The target is an invasion associated locus B family protein from Thiothrix, possibly a single domain of it.

Target sequence: MGFPYLKLVQAGLFSLLVLSLNTQAAGNIQGKRFQDWGGNCQATQQGQHCYLEQVLHDGEQKVMISVIGYLPGQKVPSMAFELPPNIHLPAGFTLSMNERPVTRFKGKCSVQRCTASFQLTTPLVQQFQKGQAATLSYLSTPNQRPVSLPLSLMGITAGLRALK

Starting nanobody, numbered sequentially along the chain: QVQLQESGGGLVQSGGSLRLSCAASRNDFDISAMGWYRQAPGNQRELVASIDIEGDTDYVDSVKGRFTISRDIAENTVYLQMNSLNPEDTAVYYCKGIEFEIRTFEFYWGKGTQVTVSS

Backbone model:
């Protein structure tokens, strides 16, 4: 009786451990670092949504939050920015690498913030993975020089791999 | 609030063609992904076709070779060319859009357009 009961107890413990391992095998990147990018996840009605995040500060003030991740059912990633509210939207947004535009896109503003997003093509993903930095540009005032904000691409290859 | 509007539905004879279009009410920001779904009476809404920014498409098996999805990204508009229609294609066709927000996403649905294929 001891050997069969011991097997049942061990099987029960192994079953609990297997259930725990199965839960942890969901590929959660929450709190992981990929050089200048951090992994974050949140639950949605469509399941867990994970993304990479980078925050740019000027002193104590956040000036840009940058996010890259995959939308449900999409093979290529999307990138989004959260910015202060005073932006001249008709001029749009430009992302540049090596002083050359790589994409232009649109955004929207509320009284609290502006956001802008675009979907990356496969060639642009590959360009990001080979690069170290990009620059986001937009106008606050129509007749002024553009605001230019740095974006680090350091760690984006490992981060994007971990999202998949 | 973004609204999607479908057009191009109607009554057509078996073997005929229709072209559906779906436009967003606003094009001052980017909708990341768009696609077509359909719902016949008594059935669940099903994916028909989707397209990404690179033009990569996905189709349900029953429409492959007959339907073609295309997209005008600058105008937030998607099209569905439907050829060789048969009565089993009769359904309300819905456009769907997905917008990437910071740390989340939003879904947008059109109100639907009826497609009726008679024998």

Every structure and every effect on binding described here is a computational prediction, not an experimental measurement.

Problem: What follows from swapping the binder's phenylalanine 105 to threonine, in CDR3?

Solution: The design ranks far lower than the start and cannot be docked reliably. Phe105 rests against the target's Thr44, Gln46, His49, Leu71 and Pro72. Small, polar threonine probably cannot cover that surface.

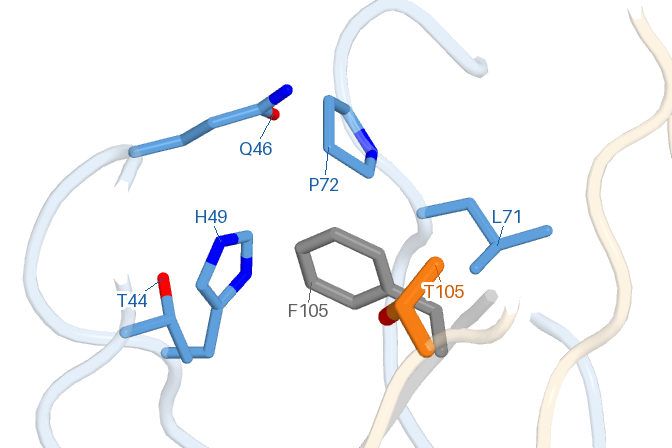
Phenylalanine 105 to threonine near Gln46, His49, Leu71 and Pro72, with the old side chain gray, the new one orange and target residues blue. Here and below, any dashes link polar atoms that lie close in one sampled model; a bond that most other predictions lack is treated as absent in the text.

Problem: How does the binder fare with threonine 104 to leucine and phenylalanine 107 to asparagine, both in CDR3?

Solution: The pair is expected to hurt binding, and the pose is uncertain. Thr104 only grazes the target's His49, while Phe107 lies against its Gln46. Losing the ring could matter, but so could the added bulk at 104.

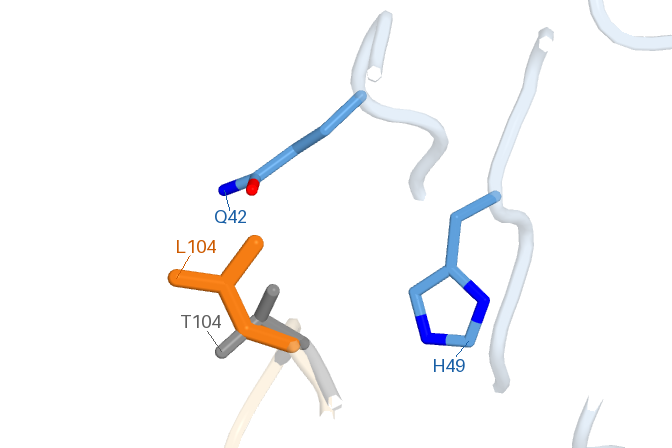
Threonine 104 to leucine, near the target's Gln42 and His49.

Problem: What about glutamate 54 to tyrosine in CDR2, with arginine 103 to leucine in CDR3?

Solution: This design ranks much worse, with no dependable model of the complex. Glu54 hydrogen-bonds to the target's Thr122, and Arg103 lies along its Tyr51 and Ile65 while forming a salt bridge with Glu53. Both charged groups disappear, and either loss could be responsible.

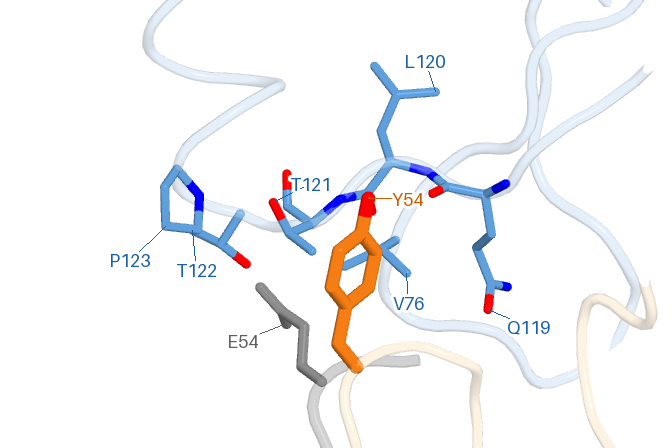
Glutamate 54 to tyrosine, overlaid on the earlier pose near the target's Thr121, Thr122 and Pro123.

Problem: What does phenylalanine 100 to lysine do in CDR3?

Solution: It is expected to reduce affinity sharply, and the binder's placement becomes doubtful. Phe100 sits among the target's Val67, Leu71, Ser78, Met79 and Ala80, with its backbone hydrogen-bonded to Ser117. This largely nonpolar patch probably has nothing to offset a buried charge.

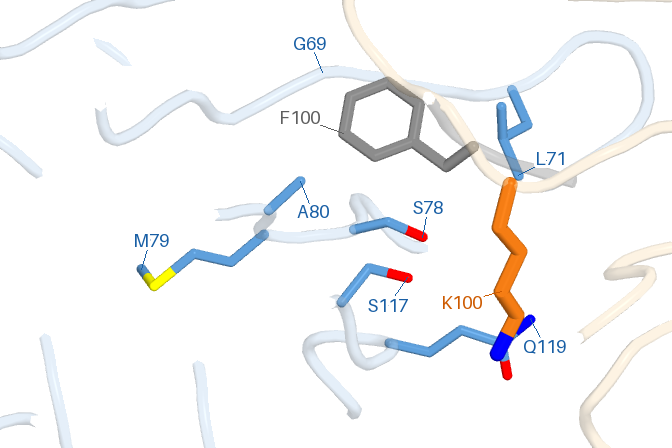
Phenylalanine 100 to lysine, near the target's Leu71, Ser78, Ala80 and Ser117.

Problem: How does glutamate 54 to aspartate compare?

Solution: It ranks higher and becomes the best design so far. Asp54 keeps the hydrogen bonds to the target's Thr122, including its backbone, but gives up contact with Thr121. The shorter, less flexible acid may hold those bonds more easily at the start of this target helix. The gain comes even though the binder's Arg26 now approaches the target's like-charged Lys108.

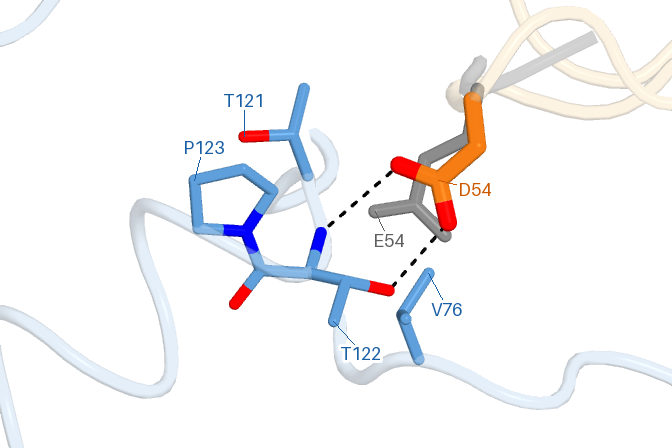
Glutamate 54 to aspartate, near the target's Thr121, Thr122 and Pro123.

Problem: With Asp54 carried forward, what is the effect of phenylalanine 105 to leucine?

Solution: The rank hardly moves, and Phe105 stays. Leucine still meets the target's His49 and Pro72 but no longer Thr44, Gln46 or Leu71, while the binder's Phe100 picks up His49 and Ile68. Set beside the threonine result, this suggests that hydrophobic bulk matters more here than a ring.

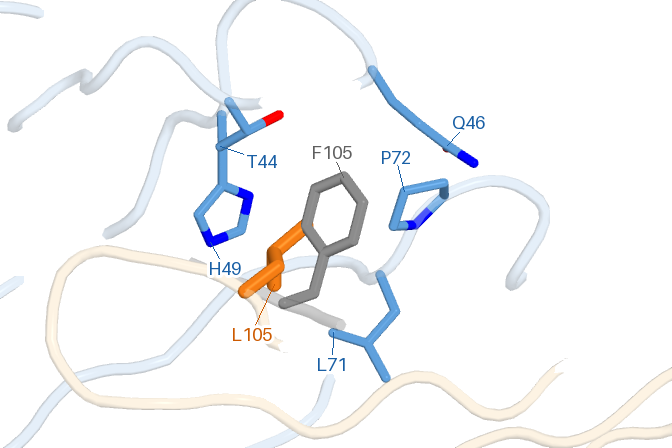
Phenylalanine 105 to leucine, near the target's His49, Leu71 and Pro72.

Problem: What happens when asparagine 27 to aspartate and aspartate 30 to glutamate, in CDR1, accompany phenylalanine 100 to arginine?

Solution: The design ranks far worse, and its binding mode is unresolved. Asn27 only brushes the target's Lys106, and Asp30 its Phe118 and Gln119. Arginine in Phe100's nonpolar patch is the likeliest cause, given the lysine result, though it is not tested alone.

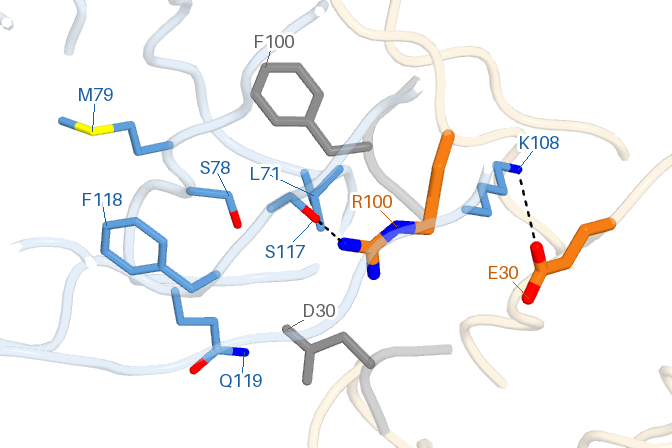
Phenylalanine 100 to arginine and aspartate 30 to glutamate, with the target's Leu71, Ser78, Phe118 and Gln119.

Problem: How do aspartate 28 to glutamate, isoleucine 102 to glutamine and phenylalanine 105 to leucine work together?

Solution: They are expected to hurt badly, and no trustworthy pose emerges. Asp28 contacts the target's Lys106 and Gly107, and Ile102 nestles among its Val67, Ala80, Phe81 and Glu82. Leu105 alone is tolerated, so a polar amide in that mostly greasy site is a plausible, unproven cause.

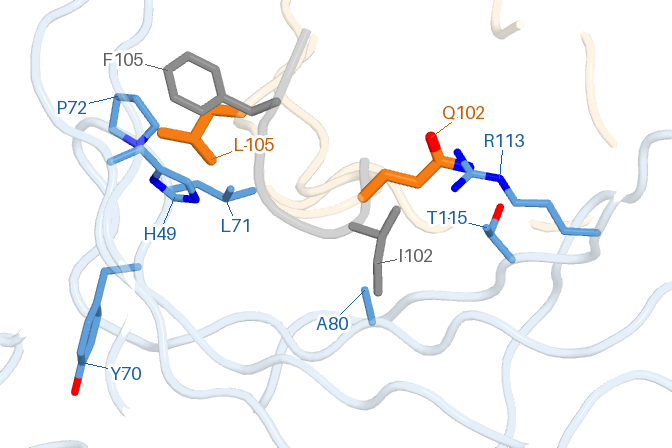
Phenylalanine 105 to leucine and isoleucine 102 to glutamine, overlaid on the earlier pose near the target's His49, Pro72 and Ala80.

Problem: What comes of phenylalanine 100 to glycine?

Solution: The design ranks lower. Gly100 retains only a faint contact with the target's Leu71, and the binder shifts. Its Asp54 gains a hydrogen bond to Gln119 and its Ile102 backbone one to His49, but its Ile53 leaves Gln119 and Thr121. The new bonds apparently cannot make up for the emptied patch.

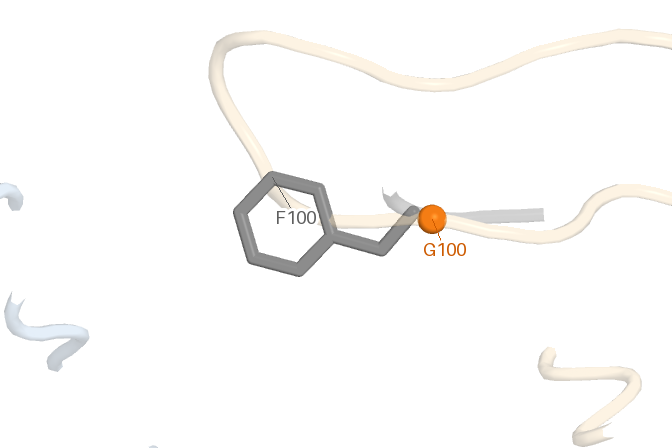
Phenylalanine 100 to glycine, with the old binder overlaid on the new pose and no target residue near enough to draw.

Problem: Where does phenylalanine 107 to leucine rank?

Solution: It ranks about level with the best design so far, which is retained. Phe107 touches the target's Gln46 and Pro72, whereas leucine reaches only Gln46. The Pro72 contact seems dispensable in this design.

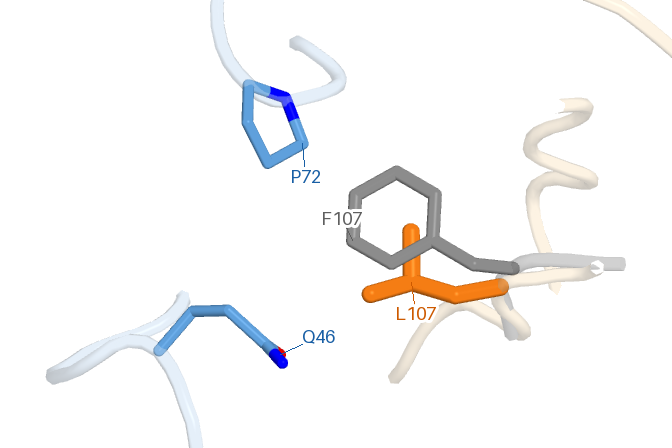
Phenylalanine 107 to leucine, beside the target's Gln46 and Pro72.

Problem: What results from isoleucine 98 to glutamate with arginine 103 to tyrosine, both in CDR3?

Solution: The pair is expected to enhance affinity, and both swaps are kept. Tyr103 trades the salt bridge to the target's Glu53 for a hydrogen bond, stays against Tyr51 and meets Val67 instead of Ile65. Glu98 keeps contact with the target's Leu71 but loses Pro72, and the binder's Arg26 is no longer near Lys108. A ring with a polar tip plausibly suits the mixed surface around 103, but neither swap can be credited alone.

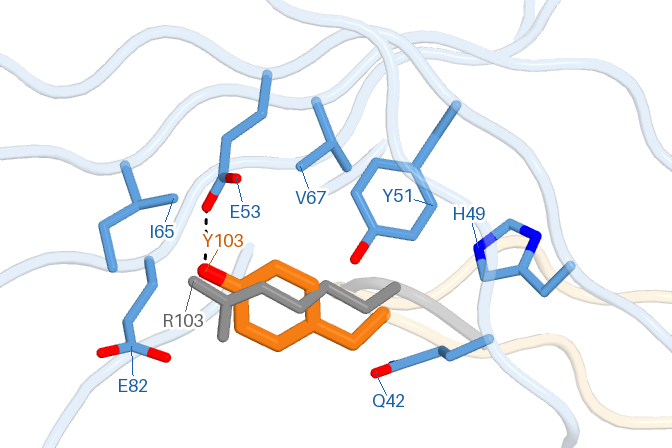
Arginine 103 to tyrosine, near the target's Tyr51, Glu53, Ile65 and Val67.

Problem: On that background, what does phenylalanine 100 to methionine do?

Solution: The rank is essentially unchanged, so the swap is not adopted here. Methionine keeps the target's Gly69, Leu71 and Ser78 but loses His49, Val67, Met79, Ala80 and the backbone bond to Ser117. The binder's Ile53 gains a backbone hydrogen bond to Gln119. Unlike lysine or glycine, methionine is both sizeable and nonpolar, which may be enough.

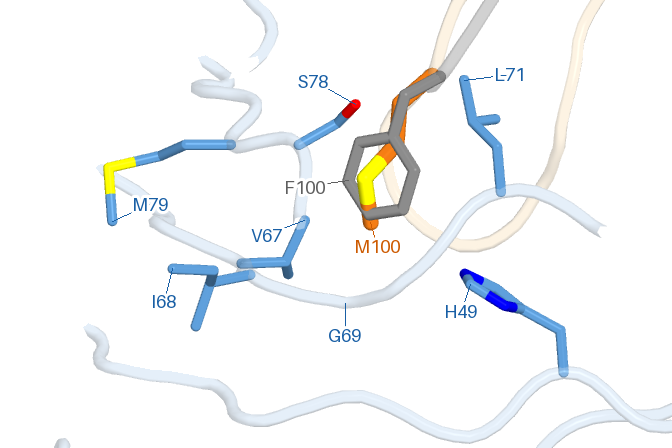
Phenylalanine 100 to methionine, near the target's Gly69, Leu71 and Ser78.

Problem: How do aspartate 28 to glutamate and alanine 33 to glutamate fare in CDR1?

Solution: Together they rank worse. Glu28 only skims the target's Lys106 and Gly107, and Glu33 adds a hydrogen bond to Gln74, which alanine already touches. These contacts do not explain the decline.

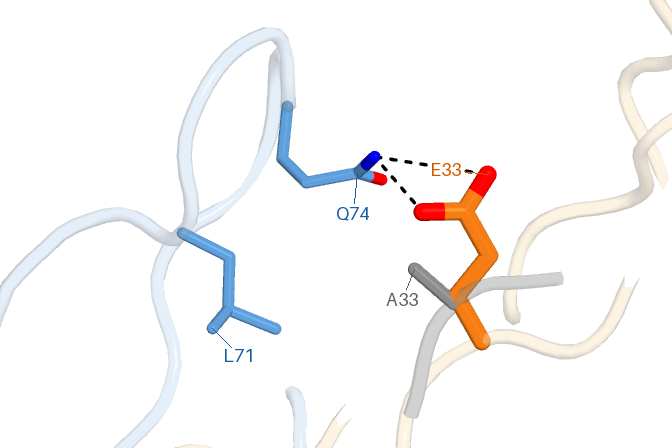
Alanine 33 to glutamate, near the target's Leu71 and Gln74.

Problem: What follows from serine 32 to asparagine in CDR1, isoleucine 53 to valine in CDR2 and phenylalanine 100 to methionine?

Solution: The combination is expected to help and becomes the best design so far. Where Ser32 touches the target's Gln119, Asn32 reaches Leu71 and Phe118 and hydrogen-bonds to Ser117. Val53 stays against Gln119 and Thr121, adding a backbone bond to Gln119, and Met100 occupies the nonpolar patch with its Ser117 bond intact.

Elsewhere in CDR1, Phe29 settles against the target's Gly107 and Lys108, and Asp30 bonds to the Lys106 backbone. Since Met100 alone changes little, the gain probably involves the other swaps, perhaps through this closer fit.

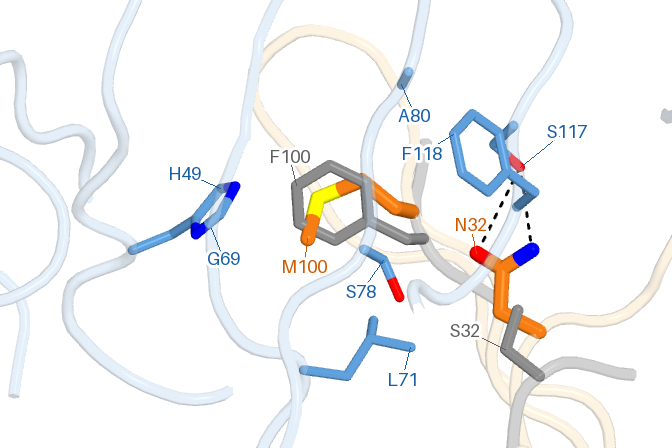
Phenylalanine 100 to methionine and serine 32 to asparagine, near the target's Leu71, Ser78, Ser117 and Phe118.

Problem: With all three retained, what about asparagine 32 to phenylalanine and tyrosine 103 to phenylalanine?

Solution: The design ranks much lower and cannot be placed with confidence. Neither new side chain can make its predecessor's hydrogen bond, from Asn32 to the target's Ser117 or from Tyr103 to its Glu53. A ring at 32 may also be too bulky, and these effects cannot be separated.

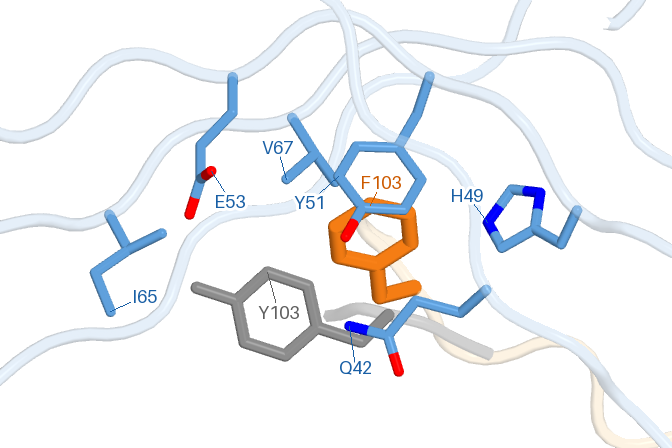
Tyrosine 103 to phenylalanine, overlaid on the earlier pose near the target's Gln42, Tyr51 and Glu53.

Problem: What is the effect of glutamate 99 to aspartate in CDR3, with phenylalanine 107 to leucine?

Solution: A large drop in affinity is expected, and the pose is unreliable. Glu99 forms a salt bridge with the target's Lys108, which a shorter acid may struggle to reach. Leu107 gives up the ring against Gln46 and Pro72 but is tolerated in an earlier design, so suspicion falls on Asp99 or the pairing.

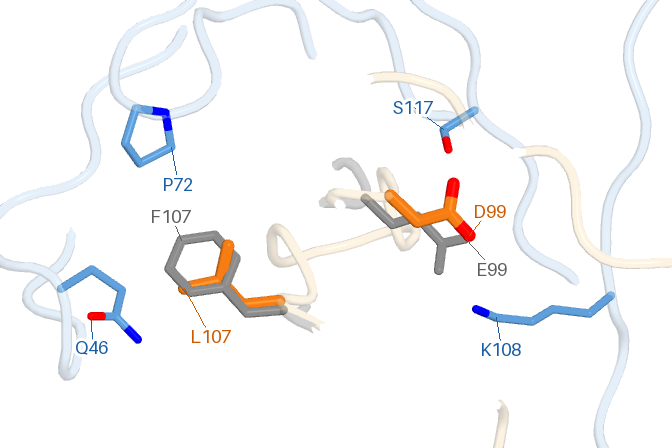
Phenylalanine 107 to leucine and glutamate 99 to aspartate, overlaid on the earlier pose near the target's Gln46, Pro72 and Lys108.

Problem: How does a design with alanine 33 to phenylalanine, phenylalanine 105 to leucine and phenylalanine 107 to histidine compare?

Solution: It ranks far lower. Phe33 leans on the target's Gln74 and Leu105 preserves contact with His49, Leu71 and Pro72, but His107 loses Pro72 and scarcely reaches Gln46. Despite some new CDR3 contacts, the binder's Phe29 and Asp30 lose contacts with the target's Lys106 to Lys108 stretch. Bulk at 33 might displace CDR1, though no swap is isolated.

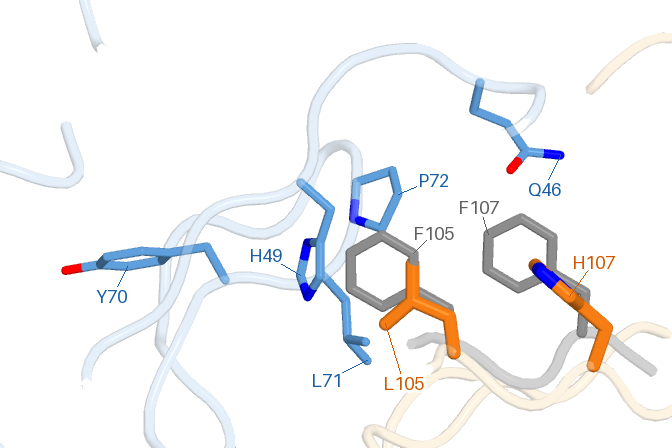
Phenylalanine 105 to leucine and phenylalanine 107 to histidine, near the target's Gln46, His49, Leu71 and Pro72.

Problem: What do methionine 100 to alanine and tyrosine 103 to arginine do?

Solution: They are expected to hurt severely, leaving the docking uncertain. Arginine displaces a ring lying against the target's Gln42, Tyr51 and Glu53, though it pairs with Glu53 in earlier designs. Alanine probably leaves the patch around Leu71 and Ala80 underfilled, echoing glycine, but both swaps may contribute.

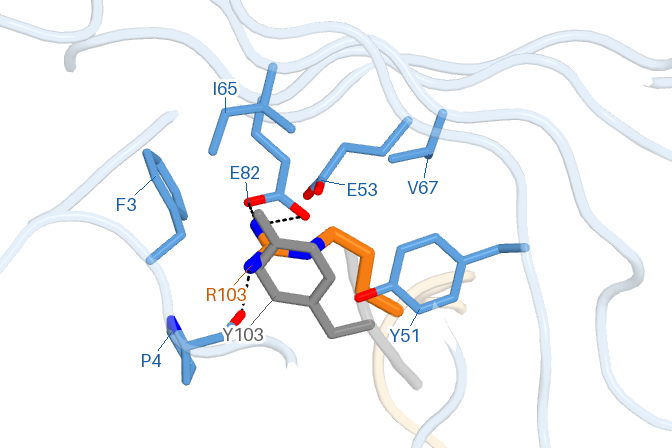
Tyrosine 103 to arginine, near the target's Tyr51, Glu53 and Ile65.

The best design overall carries Asn32, Val53, Asp54, Glu98, Met100 and Tyr103. It ranks far above the start, and its interface is predicted with confidence.

Final sequence: QVQLQESGGGLVQSGGSLRLSCAASRNDFDINAMGWYRQAPGNQRELVASIDVDGDTDYVDSVKGRFTISRDIAENTVYLQMNSLNPEDTAVYYCKGEEMEIYTFEFYWGKGTQVTVSS

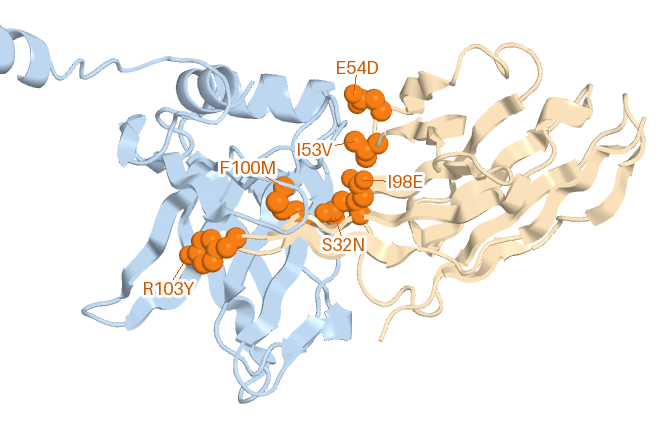
The whole final complex, with the target pale blue, the binder pale orange and side chains that differ from the start as orange spheres.

The predictions favor a binder whose CDR3 covers the target's nonpolar surface around Val67, Leu71, Pro72 and Ala80. That means phenylalanine or methionine at binder position 100, phenylalanine or leucine at 105 and 107, and probably isoleucine at 102. Position 103 appears to need a polar tip for the target's Glu53, with tyrosine in the best design.

Around this core, the models favor the binder's Glu99 and Glu101 paired with the target's Lys108, Asp54 bonded to Thr122, and Asn32 bonded to Ser117. The binder's Val53 lies against Gln119, and its CDR1 against Lys106 to Lys108.

The clearest things to avoid are lysine or glycine at 100 and threonine at 105. Combined swaps also argue, less firmly, against glutamine at 102, a shorter acid at 99, larger residues at 33 and a purely nonpolar side chain at 103.